A binder at this site has to cover nonpolar side chains while accommodating the charged ones right beside them, and burying a charge without a partner is costly. The target, an OmpA-like domain-containing protein from a Hydrogenophaga species, presents this mixture across a helical face and its neighbouring loops. All structures and effects on binding described here come from computational prediction, not from experiment.

Target sequence: MDVPGTSAFDKGRSAVTPGLARQLNDLGKRLESRPTFRVHIVGNGDEGRSDAANRLLAQDRAMSVRDYLLARGADITRLTTEGKAGSRVLELRVEK

Starting nanobody: EVQLQESGGGLVQAGGSLRLSCAASGSLSGIYMMGWYRQAPGKQREVVAVILRDGSTKYVDSVKGRFTISRDNAKNTVYLQMNSLKPEDTAVYYCNVAKSLGFFYNEWGKGTLVTVSS

The two are predicted to dock like this:
């Protein structure tokens, strides 16, 4: 599941927008019936002035998404995160 | 804005214990989850344990049975009791709050260093 970065987050921000939250709610419902599934979250970030700034923003975005899913009942042991500097797409990789 | 003050880090021998504290102050409305993350050298910051508004707790597998997260609502303080510490637990530990005020976002403490020697 890929979300364009400009749809997922406001520019320069890592807060989960209401639009992204709705997509994450739908994902969460699908995962409730699939307890063995894992989600790897790749945060996006290409808006900074350096690779380091982009990676930090991307990491913060991934962590915001993970924490939102945790609050919605996701299993903490099945969520992983990373930040990808230069990416314009939030990736939610659902894996068996 | 929330201000998070961690304390309780330090140097401890393997098998030892430490208790981390994190006092939250400032704008506390909208907090739905508090937690502890850690960042080992050369690694990304990773979740360790969280406590939800209803008091339920969640732990990553590597710390289950050894670490206990708890909260004192009167003091707006979250604790991490770390027992049976191992060298691989060496990291900077960050306190975290997750908030919902129209958007869903995290606020972070400055971190406290835990070093576990063999």
């Amino acid at each position: 599941m890929d979300v364009p970065g400009t749809s997922a987050f406001d520019k320069g921000r890592s807060a989960v927008t209401p639009g992204l939250a709705r997509q994450l709610n739908d994902l969460g419902k699908r995962l409730e019936s699939r307890p063995t599934f894992r989600v790897h979250i790749v945060g996006n970030g290409d808006e900074g002035r350096s690779d380091a700034a982009n990676r930090l923003l991307a990491q913060d975005r991934a962590m915001s998404v993970r924490d939102y899913l945790l609050a919605r009942g996701a299993d903490i042991t099945r969520l992983t995160t990373e930040g990808k500097a230069g990416s314009r797409v939030l990736e939610l990789r659902v894996e068996k | 804005e929330v201000q998070l003050q961690e304390s309780g880090g330090g140097l401890v021998q393997a098998g030892g214990s430490l208790r981390l504290s994190c006092a939250a102050s400032g704008s506390l409305s909208g907090i739905y989850m508090m937690g502890w993350y850690r960042q080992a050298p050369g690694k990304q910051r990773e979740v360790v344990a969280v406590i939800l508004r209803d008091g339920s707790t969640k732990y990553v597998d590597s710390v289950k049975g050894r670490f206990t997260i708890s909260r004192d609502n009167a003091k707006n303080t979250v604790y991490l009791q770390m027992n049976s510490l191992k060298p691989e637990d060496t990291a900077v530990y960050y306190c975290n709050v997750a908030k919902s005020l129209g958007f869903f976002y995290n606020e972070w403490g400055k971190g406290t260093l835990v070093t576990v020697s063999s």

In the starting model, the binder's CDR3 loop lays Phe103, Phe104 and Tyr105 along target residues Ala15 to Pro18. Binder Tyr37 and Asn106 hydrogen-bond to target Asp67, while framework residues cover target Met63, Arg66 and Ile76. This nanobody is the first baseline, meaning the best design so far, from which each new design is made and against which it is judged. Substitutions are always in the binder.

## Design 1: positions 32, 105 and 106

With phenylalanine in place of Tyr32, leucine in place of Tyr105 and tyrosine in place of Asn106, the nanobody is predicted to bind far more weakly. The original residues meet target Ala71, Ala15 and Asp67, respectively. Losing the asparagine's hydrogen bond may contribute, but the variant cannot be placed reliably on the target, so its contacts are unknown.

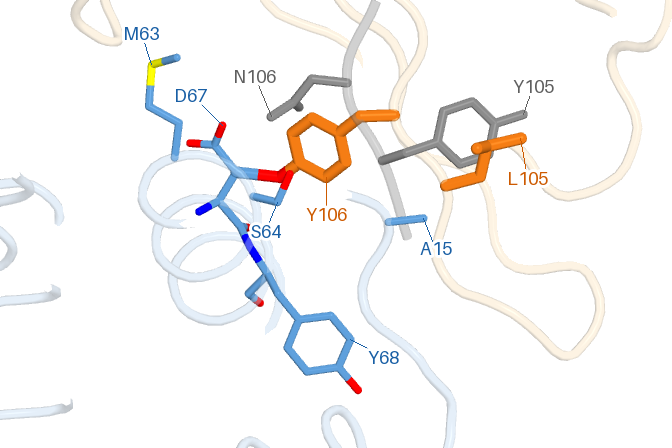
Tyrosine in place of Asn106 and leucine in place of Tyr105 appear near target Ala15 and Asp67, with old side chains gray, new ones orange and target residues blue. Throughout, dashed lines are the polar contacts of just the one model drawn; a bond that most other predictions lack is treated as absent in the text.

## Design 2: positions 102, 103 and 106

This design puts leucine in place of Gly102, tryptophan in place of Phe103 and threonine in place of Asn106. It underperforms badly in silico. Baseline Phe103 rests against target Ala15, Thr17 and Pro18, with Gly102 grazing the proline. Added bulk might crowd that loop, and threonine might miss target Asp67, though no dependable model shows either effect.

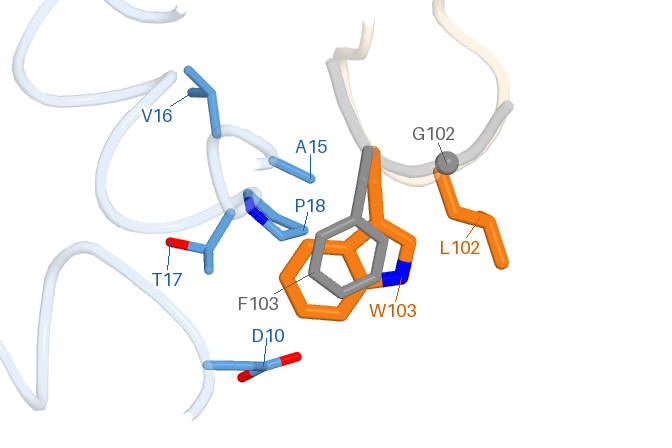
Tryptophan in place of Phe103 and leucine in place of Gly102 are shown with target Ala15 to Pro18.

## Design 3: positions 104 and 105

Isoleucine in place of Phe104, together with serine in place of Tyr105, is predicted to diminish binding sharply. Phe104 normally pairs its backbone with target Val16 and nestles against target Val16, Ala21 and Tyr68, while Tyr105 covers target Ala15. The new arrangement is uncertain, but removing both rings plausibly sacrifices nonpolar contact.

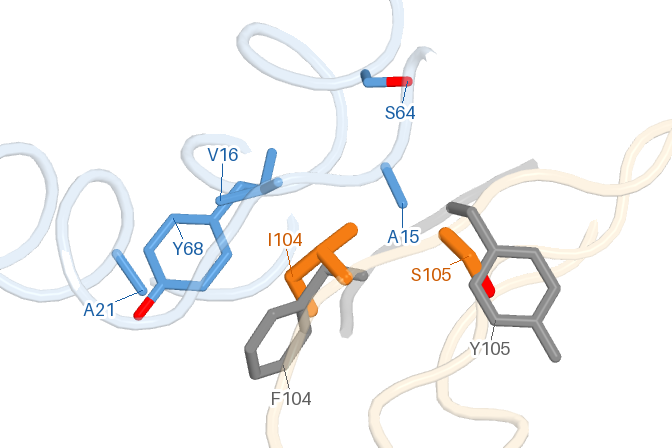
Target Ala15, Val16 and Tyr68 accompany isoleucine in place of Phe104 and serine in place of Tyr105.

## Design 4: positions 103 and 106

Carrying asparagine in place of Phe103 and glutamine in place of Asn106, the binder is predicted to bind much worse. A small amide probably cannot match a ring against target Pro18, and glutamine's extra length may misalign the hydrogen bond to target Asp67. Without a trustworthy complex, both remain inferences.

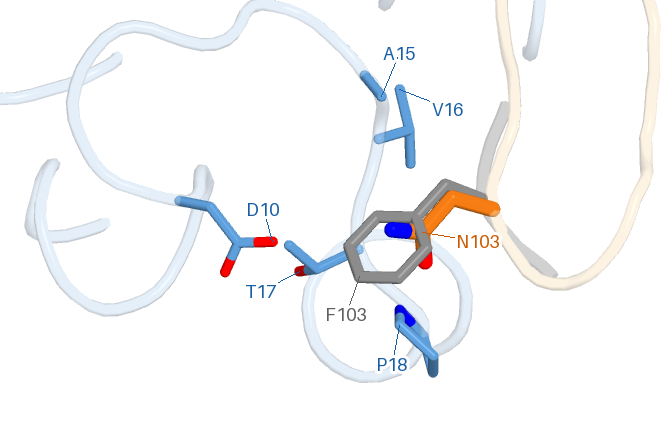
Asparagine in place of Phe103 is drawn with target Asp10 and Ala15 to Pro18.

## Design 5: positions 32, 50 and 104

Here the binder has arginine in place of Tyr32, isoleucine in place of Val50 and isoleucine in place of Phe104, and it underperforms heavily in silico. It gives up the rings that meet target Ala71 and Tyr68, and settles into no clear orientation. Isoleucine at 104 recurs from design 3, but again in company, so its share is unknown.

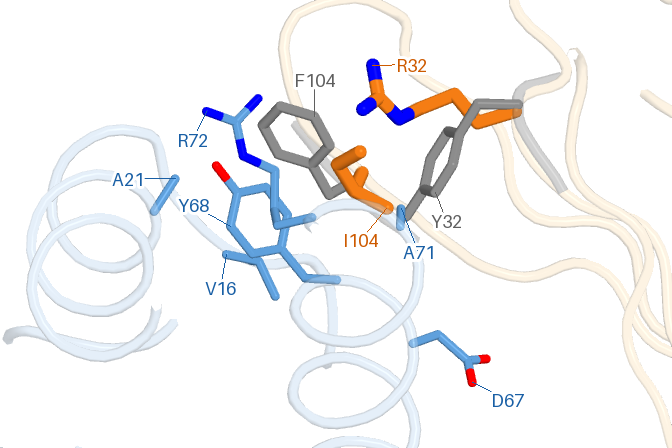
Isoleucine in place of Phe104 and arginine in place of Tyr32 are overlaid on the baseline pose near target Val16, Tyr68 and Ala71.

## Design 6: positions 50 and 59

Glutamine in place of Val50 and histidine in place of Tyr59 are predicted to diminish binding greatly. The original residues only brush target Leu70, Ile76 and Thr77, and the variant's placement is unresolved. Such light contacts do not explain so large a loss.

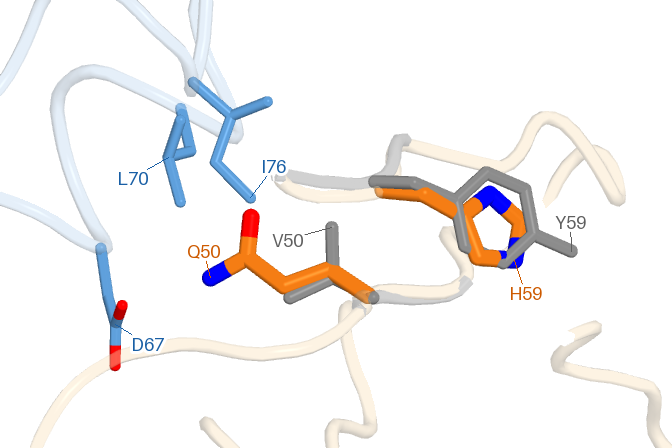
Glutamine in place of Val50 and histidine in place of Tyr59 are superimposed on the baseline pose beside target Leu70 and Ile76.

## Design 7: positions 52 and 105

With phenylalanine in place of Leu52 and tryptophan in place of Tyr105, the design is predicted to bind worse. Leu52 skims target Leu70 and Ala71, and Tyr105 lies on target Ala15. Larger side chains may fit poorly, although the modelled complex is too uncertain to tell. The starting nanobody remains the baseline.

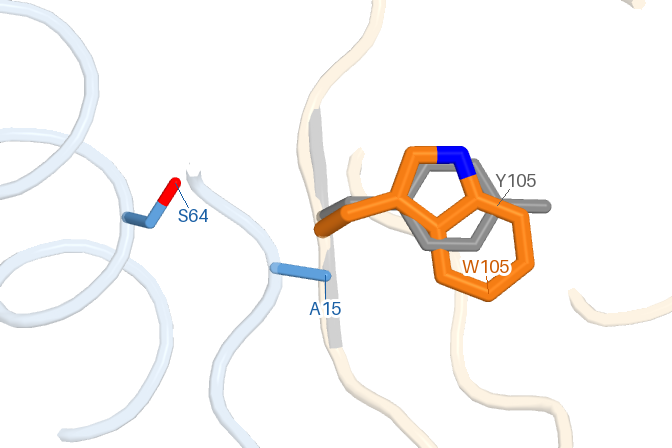
Tryptophan in place of Tyr105 appears with target Ala15 and Ser64.

## Design 8: positions 58, 100 and 103

This design combines glutamine in place of Lys58, alanine in place of Ser100 and tyrosine in place of Phe103. It is predicted to bind far more tightly. Tyr103 keeps the ring's contacts with target Ala15, Thr17 and Pro18 and adds a hydrogen bond to target Asp10, which a phenylalanine side chain cannot make. Lys58 hydrogen-bonds to the target backbone at Ala74; Gln58 does so at both Ala74 and Ile76, and also rests against target Asp75. Position 100 has no lasting contact either way.

Elsewhere, binder Met33 takes over target Ala71 from Tyr32, and binder Tyr37 lets go of target Arg66. The new hydrogen bonds plausibly explain the gain, though no substitution is isolated. All three enter the baseline.

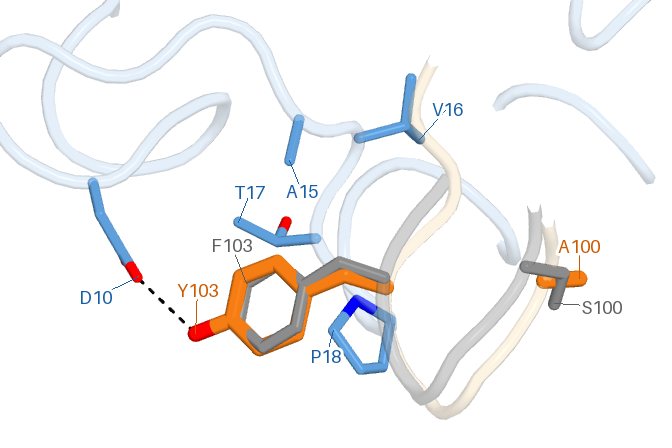
Tyrosine in place of Phe103 and alanine in place of Ser100 are shown with target Asp10 and Ala15 to Pro18.

## Design 9: positions 30 and 106

Asparagine in place of Gly30, paired with arginine in place of Asn106, is predicted to boost binding. Where Asn106 offers a hydrogen bond to target Asp67, the long, positively charged arginine forms salt bridges with target Asp60 and Asp67 and lies along Ser64 between them. Binder Tyr105 leaves target Ala15. Position 30 makes no steady contact, so charge pairing is the likelier, though unproven, explanation. Both substitutions are carried forward.

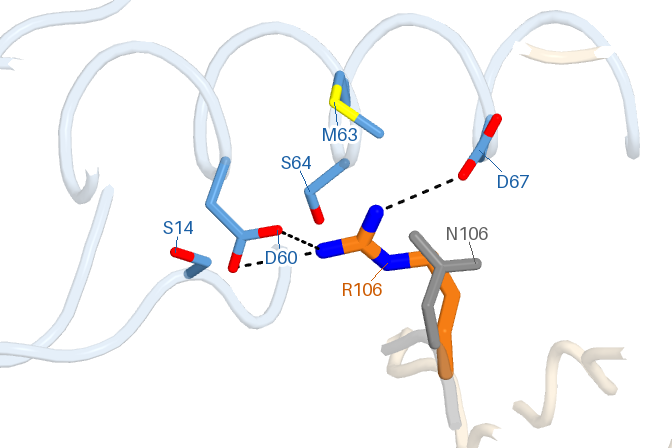
Arginine in place of Asn106 is drawn with target Asp60, Ser64 and Asp67.

## Design 10: positions 58 and 106

Restoring lysine in place of Gln58 and asparagine in place of Arg106 gives a design that greatly underperforms the baseline in silico. Lys58 touches target Ile76 without the glutamine's backbone hydrogen bonds, and Asn106 trades the salt bridges for a hydrogen bond to target Asp67. Contacts gained elsewhere do not compensate, which supports keeping Gln58 and Arg106 without separating their contributions.

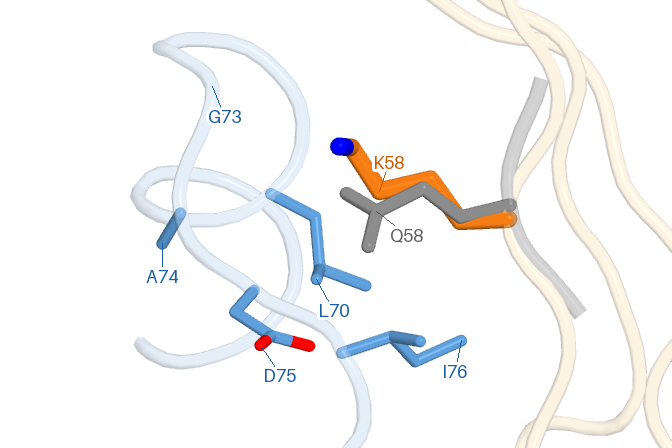
Lysine in place of Gln58 appears beside target Ala74, Asp75 and Ile76.

## Design 11: positions 33, 58 and 106

The binder now takes lysine in place of Met33, leucine in place of Gln58 and isoleucine in place of Arg106, and is predicted to bind much more weakly. No reliable complex emerges. Hydrocarbon side chains cannot reproduce the polar bonds of Gln58 and Arg106, and lysine may be ill suited to target Leu70 and Ala71, despite the nearby Asp67.

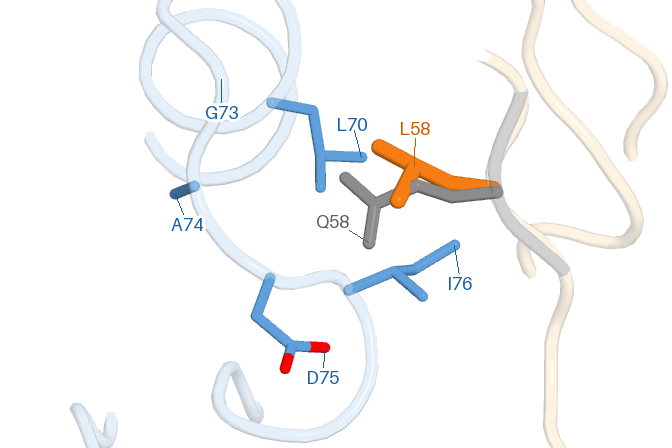
Leucine in place of Gln58 is overlaid on the baseline pose near target Ala74, Asp75 and Ile76.

## Design 12: positions 33 and 106

Valine in place of Met33 and phenylalanine in place of Arg106 are predicted to diminish binding severely. Methionine spans target Asp67, Leu70 and Ala71, whereas the shorter valine reaches only Ala71. Phe106 lies against target Met63, Ser64 and Asp67 but forms no salt bridge. Covering an acidic patch is probably a poor substitute for pairing with its charges.

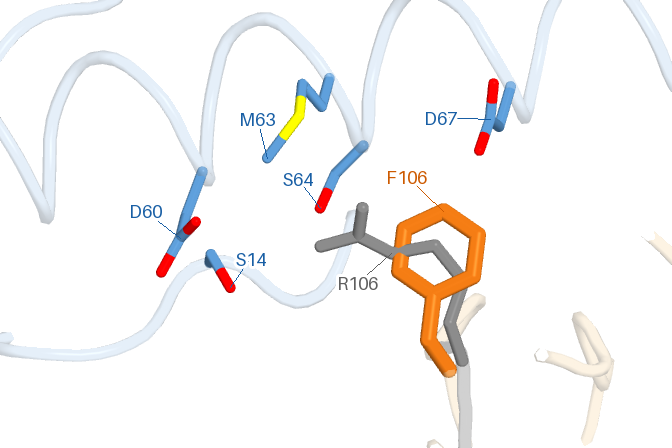
Phenylalanine in place of Arg106 is shown with target Asp60, Met63, Ser64 and Asp67.

## Design 13: positions 52, 103 and 106

With phenylalanine in place of Leu52, threonine in place of Tyr103 and asparagine in place of Arg106, the design is predicted to bind far worse. Position 52 moves its contact from target Ala71 to Leu70. Thr103 meets target Ala15 and Val16 but misses Asp10, Thr17 and Pro18, while Asn106 forfeits the salt bridges. Weaker engagement of the target's aspartates is a likely cause.

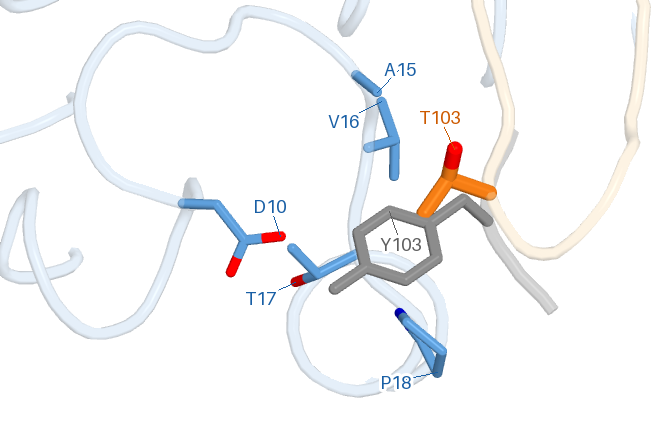
Target Asp10 and Ala15 to Pro18 accompany threonine in place of Tyr103.

## Design 14: positions 103 and 104

A variant with asparagine in place of Tyr103 and arginine in place of Phe104 underperforms by a wide margin in silico. The binder shifts, and Asn103 retains only target Ala15. Arg104 abandons the phenylalanine's backbone pairing and its seat by target Val16 and Tyr68 to form a salt bridge with target Asp60, which binder Arg106 loses. The new charge thus seems merely to take over an existing partner.

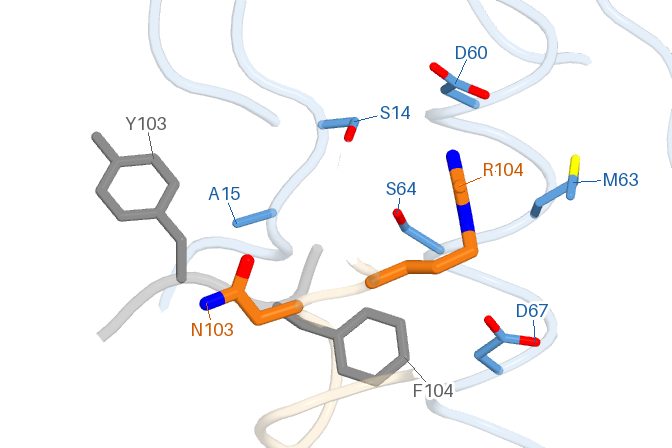
Arginine in place of Phe104 and asparagine in place of Tyr103 appear near target Ala15, Asp60 and Met63, with the old binder laid onto the new pose.

## Design 15: positions 32 and 34

With glutamine in place of Tyr32 and arginine in place of Met34, the design outperforms the baseline in silico. Neither old residue holds a steady contact in the baseline; afterwards Gln32 just grazes target Ala71, and Arg34 still has none. The contacts do not explain the improvement. Both substitutions join the baseline.

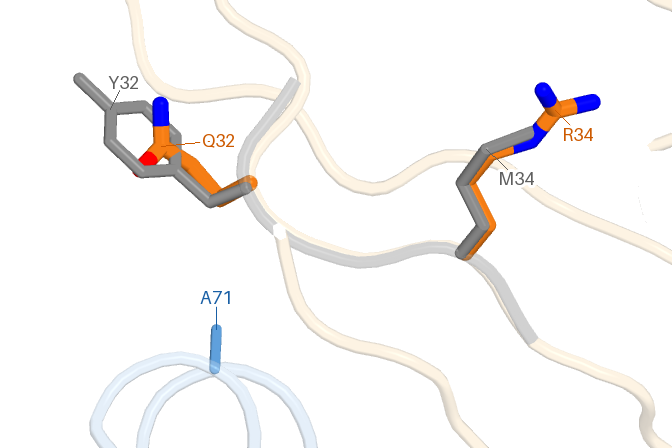
Glutamine in place of Tyr32 and arginine in place of Met34 are drawn with target Ala71.

## Design 16: positions 59 and 102

Asparagine in place of Tyr59 and isoleucine in place of Gly102 leave predicted binding essentially unchanged. Both positions stay at the fringe, brushing target Ile76 and Pro18 respectively, although binder Tyr103 loses its contact with that proline. Their peripheral location may explain the tolerance. Neither substitution is kept.

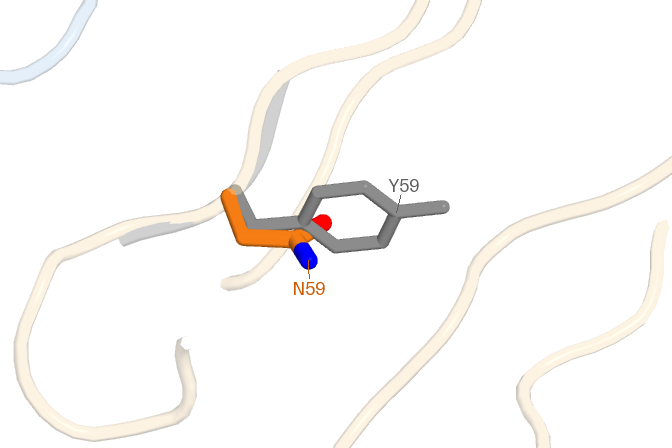
Asparagine in place of Tyr59 is shown with no target residue close enough to draw.

## Design 17: positions 33, 102 and 103

This design has valine in place of Met33, leucine in place of Gly102 and valine in place of Tyr103. It is predicted to bind far more weakly. Leu102, like the glycine, hardly meets target Pro18. Val33 keeps only target Ala71, and Val103 only target Ala15, with no hydrogen bond to Asp10. Both valines appear too short for their sites.

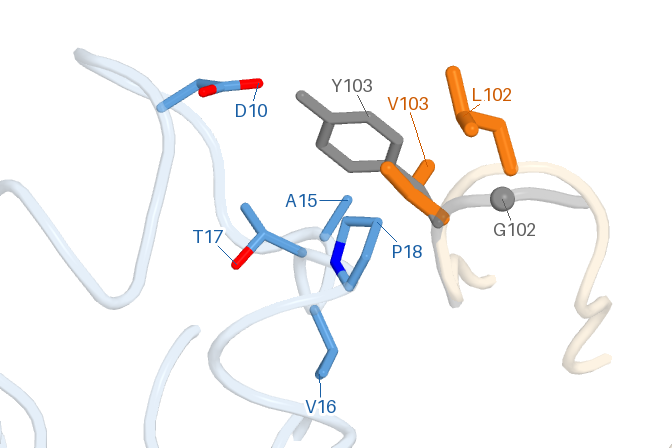
Valine in place of Tyr103 and leucine in place of Gly102 appear with target Asp10 and Ala15 to Pro18.

## Design 18: positions 52, 104 and 106

Threonine in place of Leu52, with asparagine in place of both Phe104 and Arg106, is predicted to diminish binding. Thr52 still meets target Ala71, but neither asparagine holds a steady contact. The binder shifts, drawing Tyr103 off target Asp10 and Ala15 and setting Tyr105 against target Met63 and Ser64. That rearrangement may cushion the loss of the ring and the salt bridges.

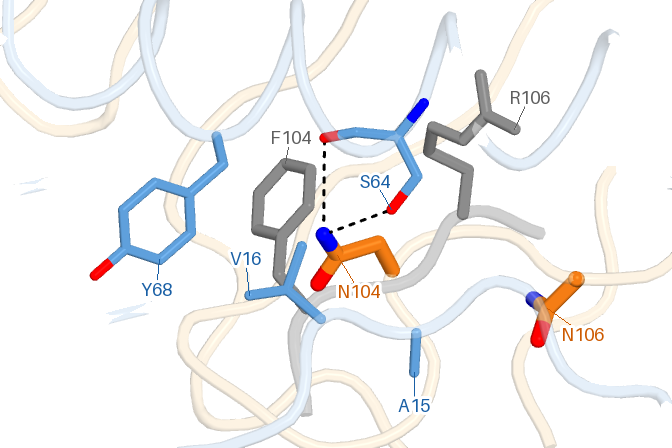
Asparagines in place of Phe104 and Arg106 are shown near target Val16, Ser64 and Tyr68, with the old binder superimposed on the new pose.

## Design 19: positions 52 and 103

Given phenylalanine in place of Leu52 and glycine in place of Tyr103, the nanobody is predicted to bind worse. Phe52 covers target Leu70 as well as Ala71, while binder Met33 loses that alanine. Gly103 only skims target Val16 and Pro18, so the missing ring and hydrogen bond probably outweigh any added packing. The contacts do not explain why the loss is milder than in design 17.

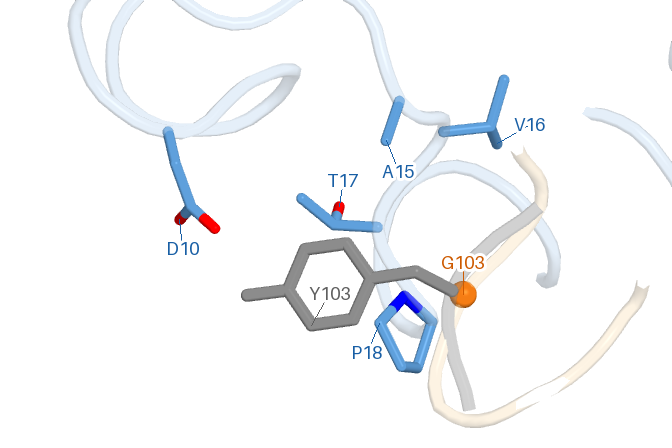
Glycine in place of Tyr103 is drawn with target Asp10 and Ala15 to Pro18.

## What the predictions favor

The best design is design 15, which is predicted to bind far more tightly than the starting nanobody. It carries Gln58, Ala100 and Tyr103 from design 8, Asn30 and Arg106 from design 9, and its own Gln32 and Arg34.

Final sequence: EVQLQESGGGLVQAGGSLRLSCAASGSLSNIQMRGWYRQAPGKQREVVAVILRDGSTQYVDSVKGRFTISRDNAKNTVYLQMNSLKPEDTAVYYCNVAKALGYFYREWGKGTLVTVSS

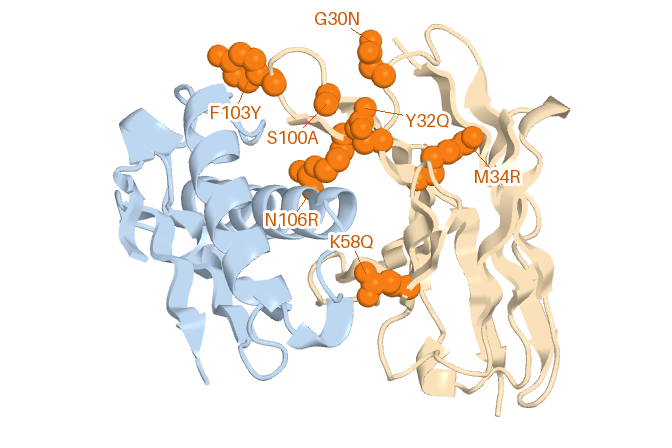
The whole final complex shows the target in pale blue and the binder in pale orange, with side chains that differ from the start as orange spheres.

Because every design changes more than one residue, preferences at single positions are inferences. In CDR3, the predictions favor tyrosine at 103, whose ring covers the target's Ala15 to Pro18 stretch while its hydroxyl can reach Asp10. They favor phenylalanine at 104, seated against target Val16, Tyr68 and Ala71 with its backbone paired to Val16, and arginine at 106, long enough to bridge target Asp60 and Asp67.

Outside that loop, they favor glutamine at 58 to hydrogen-bond with the target backbone at Ala74 and Ile76, and a long, flexible, nonpolar methionine at 33 across target Leu70 and Ala71. Framework residues Tyr37, Gln44, Arg45, Val47 and Val60 also take part in the binder's modelled interface, though none is varied here.

The predictions argue against shortening residues 33 or 103, removing the ring at 104, or putting a neutral side chain at 106. Extra bulk at 52, 102 or 105 shows no benefit in the combinations tried. In these models, the target rewards a binder that keeps its nonpolar patches covered while giving its aspartates and exposed backbone polar partners.